Designing a minibinder against a putative addiction module antidote protein

A phenylalanine in a loop near the target's N-terminus was the most distinctive residue of this site, with side chains from two binder helices gathered around its ring. The target was a putative addiction module antidote protein from Pseudomonadota, possibly a single domain of it, and the binder was a 77-residue helical miniprotein.

Target sequence: MVKISELKRFDMADHLDSEEAIADYLSMILEEDDPEAFIQALGTVARARSMKEIAEKTGLNRESLYKALSGDSSPRYETIAKVVGALGLKIAIVPQTVH

Starting binder: DEITFDELLKLLEKKDKDGKMVKLFRSFREQKEAVKRAPEGPDKEKFERWYKRHEKVIFKMGEKKLEEEEEEEKKKQ

Here is the predicted structure of the unmutated complex.
């Protein structure tokens, strides 16, 4: 039997070693229409790169970033956009393909 | 029509040259199975939701990798 204290979220950061891999991961998560999952994914990527660097680029406090990107809060889109930009990425809106 | 996670893993074992996608699939499956064996409760449910969301994404990443390897093989011929 596995104890709850031994459980952890799967760490995608161990498997994302390029900007392309990071962009693919985040884009695919966004397609799932699950905002909580996207926030958690963004946090995983930010921690893998450097939360210090992300905080410096965004002007946000590191502690605030940890809380905002935990998936247990609902950060403003402004915060999300700043973090995405600090990672060297952009969010694009494209039409949904249905058929 | 659609293949399962384990079926895609078997295909990746044949095609994933650097082994990174195979390692990702195997590690994810192992940790997902550990969650299933945890005591019932709201904490378990939170982990199950997290793994359900990421399973879809990881599956898509595997499909993309498989397509890329197949396209590279066509170019060599």
């Amino acid at each position: 039997m596995v104890k709850i204290s031994e459980l952890k979220r799967f760490d995608m950061a161990d498997h994302l070693d390029s900007e392309e891999a990071i962009a693919d991961y985040l884009s695919m998560i966004l397609e799932e229409d699950d905002p909580e999952a996207f926030i958690q994914a963004l946090g995983t990527v930010a921690r893998a790169r450097s939360m210090k660097e992300i905080a410096e680029k965004t002007g946000l406090n590191r502690e605030s970033l940890y809380k905002a990107l935990s998936g247990d809060s609902s950060p403003r889109y402004e915060t999300i956009a700043k973090v995405v930009g600090a990672l060297g990425l952009k969010i694009a809106i494209v039409p949904q393909t249905v058929h | 029509d659609e293949i399962t996670f384990d079926e895609l893993l078997k295909l990746l074992e044949k095609k994933d040259k650097d082994g990174k996608m195979v390692k990702l699939f195997r590690s994810f499956r192992e940790q997902k199975e550990a969650v299933k064996r945890a005591p019932e409760g709201p904490d378990k449910e939170k982990f199950e939701r997290w793994y359900k969301r990421h399973e879809k994404v990881i599956f898509k990443m595997g499909e993309k990798k498989l397509e890329e390897e197949e396209e590279e093989e066509k170019k060599k011929q």

All structures and outcomes here were computed, with each verdict resting on a predicted interface and none on an assay. Each variant carried one edit to the binder and was compared with the working design, meaning the best one found up to that point.

(1) The edit p.Lys23Pro fell in helix 2, where the lysine only grazed the target's His15. Introduced into this binder, it was a predicted setback for binding. The variant could not be placed on the target with confidence. Proline lacks the amide hydrogen that a helix needs, so it probably disturbed helix 2 next to the binder's Leu24.

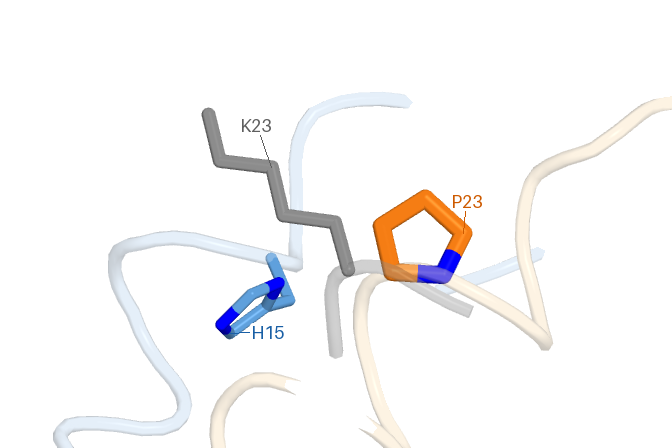
The p.Lys23Pro edit near target His15, with the old side chain in gray, the new one in orange and target residues in blue. Here and below, any dashes link polar atoms that lie close in one sampled model; the description keeps to bonds found in a majority of the models.

(2) The edit p.Phe28Gln replaced a helix 2 ring that rested against the target's phenylalanine, Phe10. It pushed predicted binding sharply downward. No reliable bound arrangement emerged, suggesting that a polar amide was a poor substitute for an aromatic ring in this hydrophobic cluster.

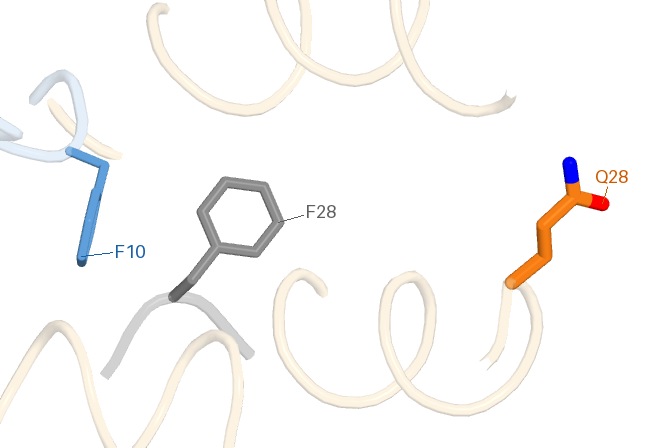
The p.Phe28Gln edit beside target Phe10, with the variant overlaid on the earlier pose.

(3) In the loop between helices 2 and 3, p.Pro39Leu replaced a proline that touched the target's Ile4. This binder was expected to bind far less avidly than the working design. Its position on the target was uncertain, leaving no contacts to explain why one nonpolar residue served so much worse than another.

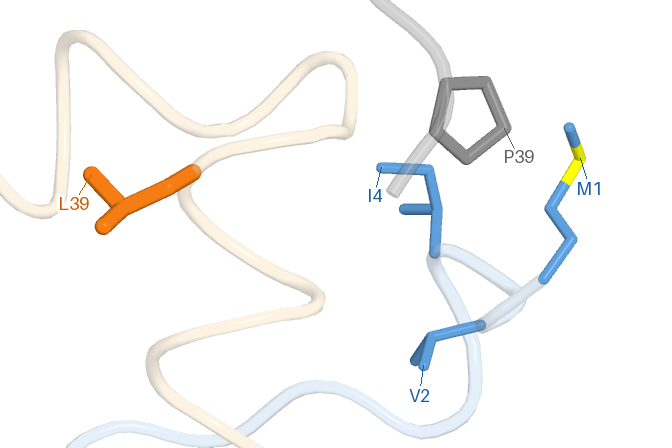
The p.Pro39Leu edit near target Met1, Val2 and Ile4, superimposed on the earlier pose.

(4) The edit p.Met61Ser shortened a helix 3 side chain that lay against the target's Met12, Tyr25 and Met28. Computed affinity turned out lower. The complex was no longer modelled convincingly, probably because a small, polar serine could not cover the hydrophobic patch that methionine had spanned.

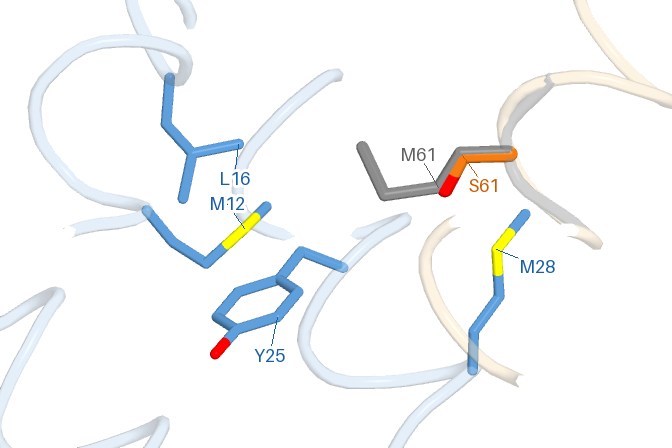
The p.Met61Ser edit among target Met12, Tyr25 and Met28, shown on the earlier pose.

(5) With p.Pro39Glu, the loop proline beside the target's Ile4 became an acidic residue. Interaction with the target was predicted to be favoured, and this variant became the working design. Glu39 lay against the target's Met1 and formed a backbone-to-backbone hydrogen bond with Val2. Leucine had offered the same backbone groups, so removing proline was not the whole explanation. A charged side chain may have better suited this loop near the target's N-terminus.

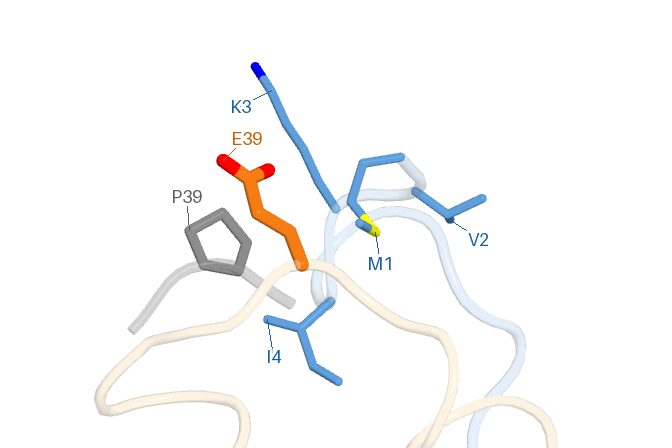
The p.Pro39Glu edit alongside target Met1, Val2, Lys3 and Ile4.

(6) In helix 3, p.Tyr51Arg replaced a tyrosine that packed against the target's Phe10 and hydrogen-bonded to its backbone. The edit was a setback for modelled binding. Arg51 made no lasting contact with the target, and the binder's Phe47 lost touch with the target's Arg9. A flexible cation probably could not replace the ring, particularly near another arginine.

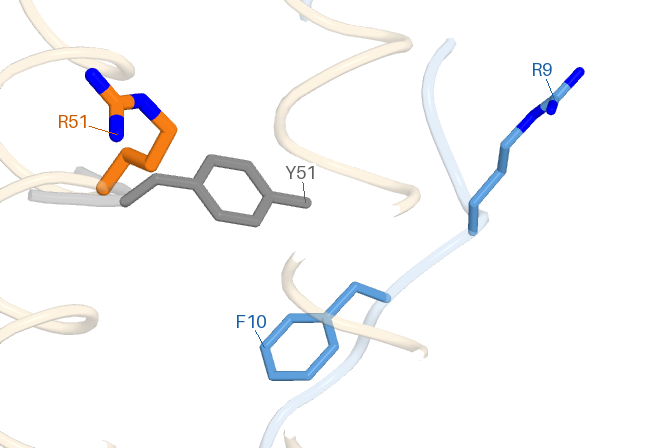
The p.Tyr51Arg edit near target Arg9 and Phe10.

(7) The edit p.Met61Ile put a branched hydrophobic residue where methionine bridged the target's Met12, Tyr25 and Met28. It pushed predicted binding downward. Ile61 reached only Met28. Together with the serine result, this suggested that the position needed methionine's length and flexibility as well as its nonpolar character.

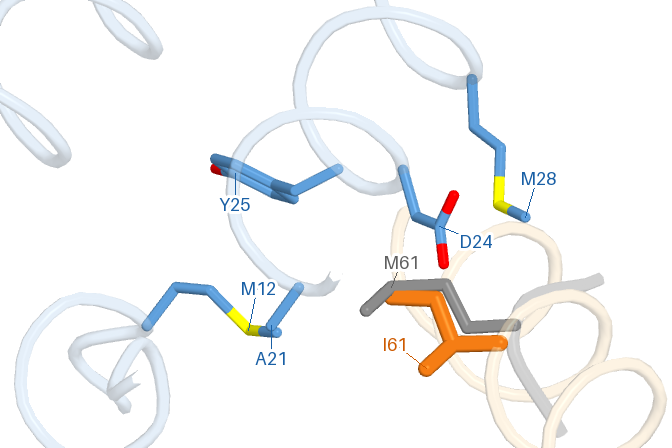
The p.Met61Ile edit facing target Met12, Tyr25 and Met28.

(8) The edit p.Lys60Phe replaced a helix 3 lysine that lay along the target's Met28 and formed salt bridges with Glu31 and Glu32. The resulting binder was expected to bind much less avidly than the working design, and it found no dependable placement. Lysine offers both a nonpolar stem and a charged tip, whereas phenylalanine presumably left the acidic residues without a partner.

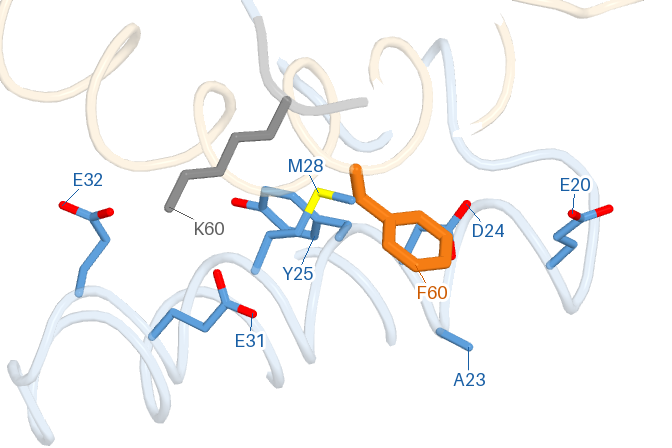
The p.Lys60Phe edit near target Met28, Glu31 and Glu32, overlaid on the earlier pose.

(9) Back in the loop, p.Ala38Lys enlarged an alanine that touched the target's Ile4. Predicted affinity came out lower. Lys38 held no steady contact, the binder's Val35 left Ile4, and Glu39 lost its hold on the target's Met1 and Val2. The long, charged side chain seemed to have unsettled the loop's fit against this nonpolar stretch.

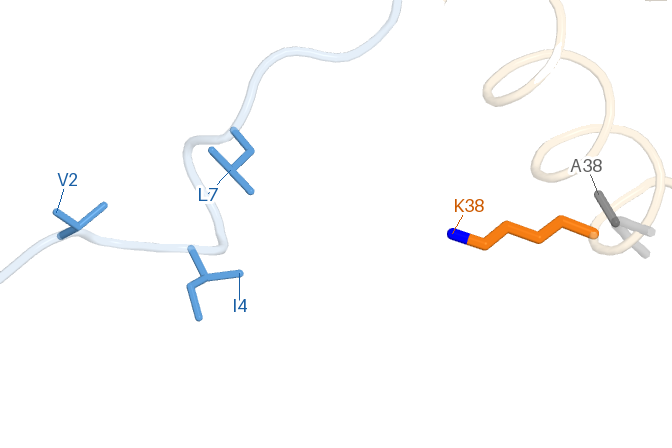
The p.Ala38Lys edit near target Val2, Ile4 and Leu7.

(10) In helix 2, p.Leu24Arg replaced a leucine nestled against the target's Phe10, Met12 and His15. Under this variant, the modelled interaction was strongly disfavoured. No trustworthy complex was obtained, a likely consequence of forcing a large, charged group into a mostly hydrophobic contact.

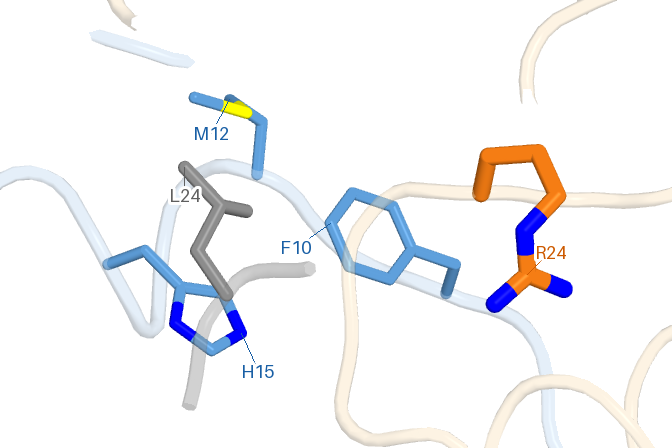
The p.Leu24Arg edit by target Phe10, Met12 and His15, superimposed on the earlier pose.

(11) The edit p.Leu24Phe offered an aromatic ring to the same target residues, Phe10, Met12 and His15. It was a predicted setback for binding. Phe24 kept those partners, but other contacts shifted: the binder's Trp50 and His54 reached the target's Met12, while Lys60 lost its salt bridge to Glu32 and Met61 left Tyr25. Hydrophobicity apparently preserved the local contact, but the extra bulk may have altered how the helices sat.

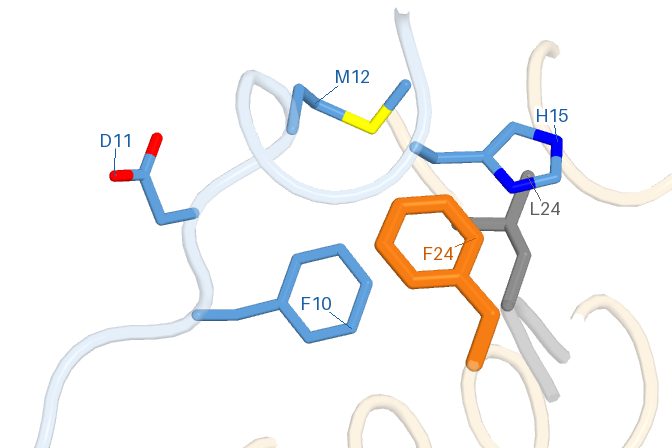
The p.Leu24Phe edit against target Phe10, Met12 and His15.

(12) Late in helix 2, p.Ala34Asn replaced an alanine that just brushed the target's Leu7. It pushed computed binding upward and joined Glu39 in the working design. Asn34 packed against Leu7 and hydrogen-bonded to the backbone of the target's Lys8. The binder's Gln31 switched its hydrogen bond from the Phe10 backbone to that of Lys8, and Arg37 gained a backbone bond with the target's Val2. These links probably outweighed some lost packing on Ile4, since a short amide is well suited to a loop's exposed backbone.

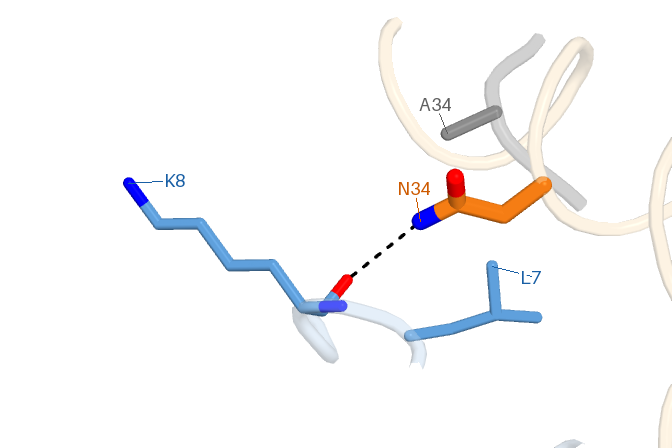
The p.Ala34Asn edit beside target Leu7 and Lys8.

(13) The edit p.Trp50Phe trimmed a helix 3 aromatic residue that leaned on the target's Phe10. This binder was expected to bind less avidly than the working design. Phe50 still touched Phe10, but the binder's Ser27 no longer did, and Gln31 moved its hydrogen bond from the target's Lys8 back to Phe10. The larger indole may have helped hold these neighbours in place.

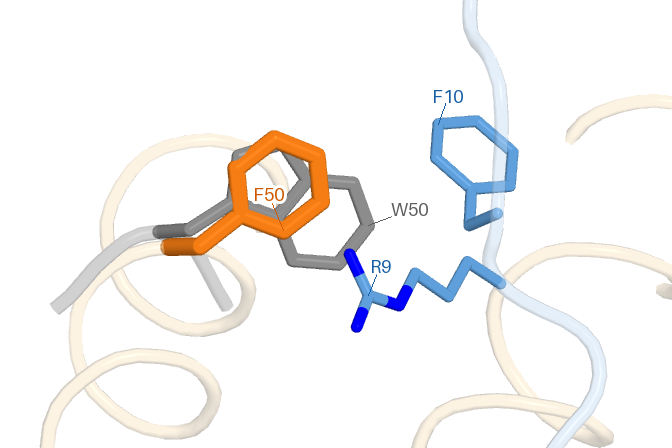
The p.Trp50Phe edit near target Arg9 and Phe10.

(14) In helix 3, p.Lys56Arg exchanged one basic residue for another at a salt bridge with the target's Glu32. Predicted affinity turned out higher, and the edit was carried forward with Glu39 and Asn34. Arg56 kept the same bridge and nothing else changed, so the contacts did not explain the gain. Arginine's flat guanidinium group may simply have paired better with the carboxylate.

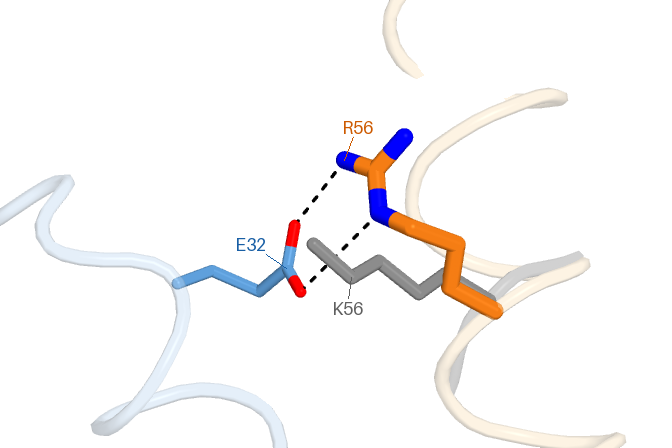
The p.Lys56Arg edit opposite target Glu32.

(15) The edit p.Gln31Tyr replaced a helix 2 glutamine that hydrogen-bonded to the target's Lys8 backbone and packed against Arg9 and Phe10. Interaction with the target was predicted to be disfavoured. Tyr31 retained only Phe10, and the binder's Asn34 and Arg37 also lost their hydrogen bonds to the target's backbone. The ring probably fitted this polar network less well than the slimmer amide.

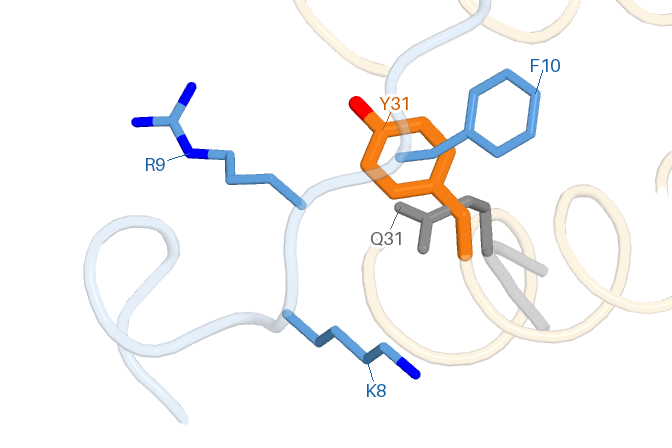
The p.Gln31Tyr edit alongside target Lys8, Arg9 and Phe10.

(16) The edit p.Phe47Ala removed a helix 3 ring that touched the target's Ile4 and Arg9. It was a roughly neutral change for predicted binding, and the working design kept Phe47. Ala47 still touched Ile4. The binder's Gln31, Asn34 and Arg37 lost their hydrogen bonds to the target, but Tyr51 regained its packing and backbone bond at Phe10, which may have compensated.

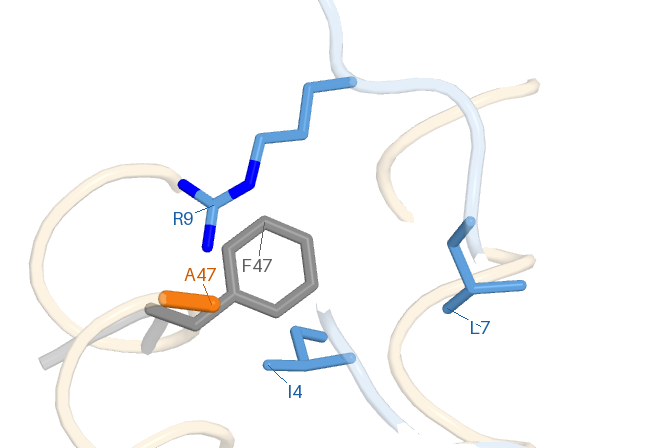
The p.Phe47Ala edit near target Ile4, Leu7 and Arg9.

(17) In helix 3, p.Arg53Leu replaced an arginine that lay against the target's Ile29, Glu32 and Ala37 and formed a salt bridge with Asp34. Basically, it left computed binding where it was, and it was not adopted. Leu53 packed against Glu32 and Asp34, while the binder's Lys60 recovered a salt bridge with Glu32, perhaps offsetting the one removed.

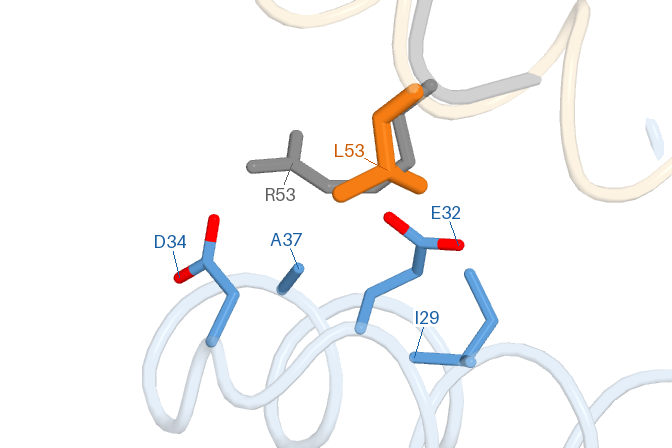
The p.Arg53Leu edit among target Ile29, Glu32, Asp34 and Ala37.

(18) The edit p.His54Tyr enlarged a helix 3 ring that packed against the target's Tyr25 and hydrogen-bonded to it. This binder was expected to bind about as avidly as the working design, which stayed unchanged. Tyr54 preserved both interactions and reached the target's Met12, but the binder's Ile58 lost that contact. Either polar ring seemed able to do the job.

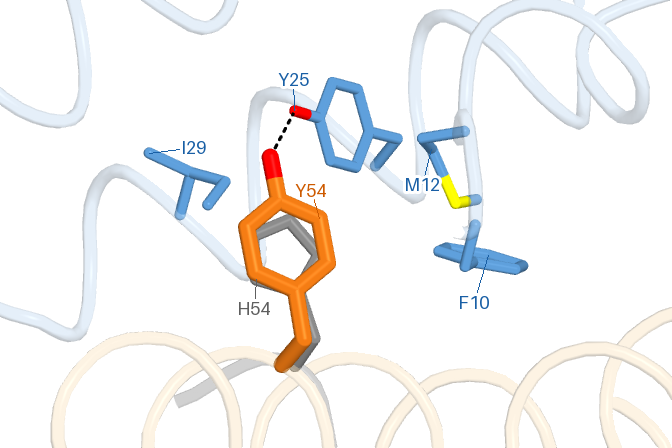
The p.His54Tyr edit near target Met12 and Tyr25.

The best design overall came from variant 14 and combined p.Ala34Asn, p.Pro39Glu and p.Lys56Arg. Its interface was modelled with confidence, and it was predicted to bind far better than the starting binder.

Final binder: DEITFDELLKLLEKKDKDGKMVKLFRSFREQKENVKRAEEGPDKEKFERWYKRHERVIFKMGEKKLEEEEEEEKKKQ

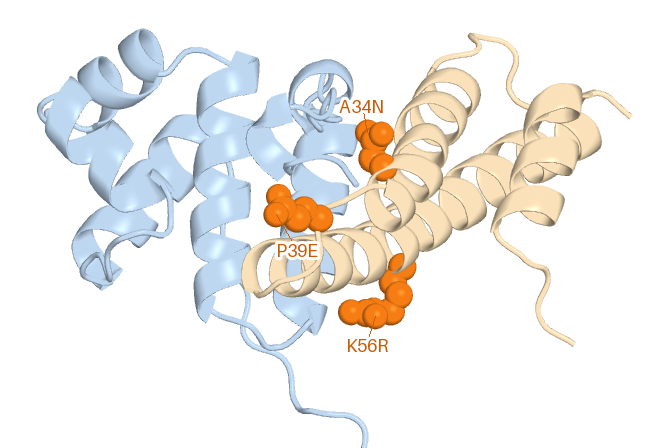
The whole final complex, with the target in pale blue, the binder in pale orange and the side chains that differ from the start as orange spheres.

Taken together, the predictions favoured a closely fitted hydrophobic centre over the target's Phe10, Met12, Tyr25 and Met28. In the binder, that meant leucine at 24, phenylalanine at 28, tryptophan at 50, tyrosine at 51 and a long, flexible methionine at 61. Val57 and Ile58 also covered this surface but were never varied.

Around that centre, the predictions favoured polar partners. The binder's Gln31 and Asn34 supplied amides for the target's Lys8 backbone, while a small Ala38 and an acidic Glu39 suited its N-terminal stretch. Arg56 and Lys60 met the target's acidic Glu32 and Glu31. Binder positions 47, 53 and 54 each tolerated the one alternative tried.

The changes to avoid, by these predictions, were proline within helix 2, polar or charged replacements in the hydrophobic centre, bulkier residues at 24, 31 or 38, leucine at 39 and an aromatic ring in place of Lys60. Even swaps between hydrophobic residues fared worse at 24, 50 and 61, where shape appeared to matter as well as chemistry.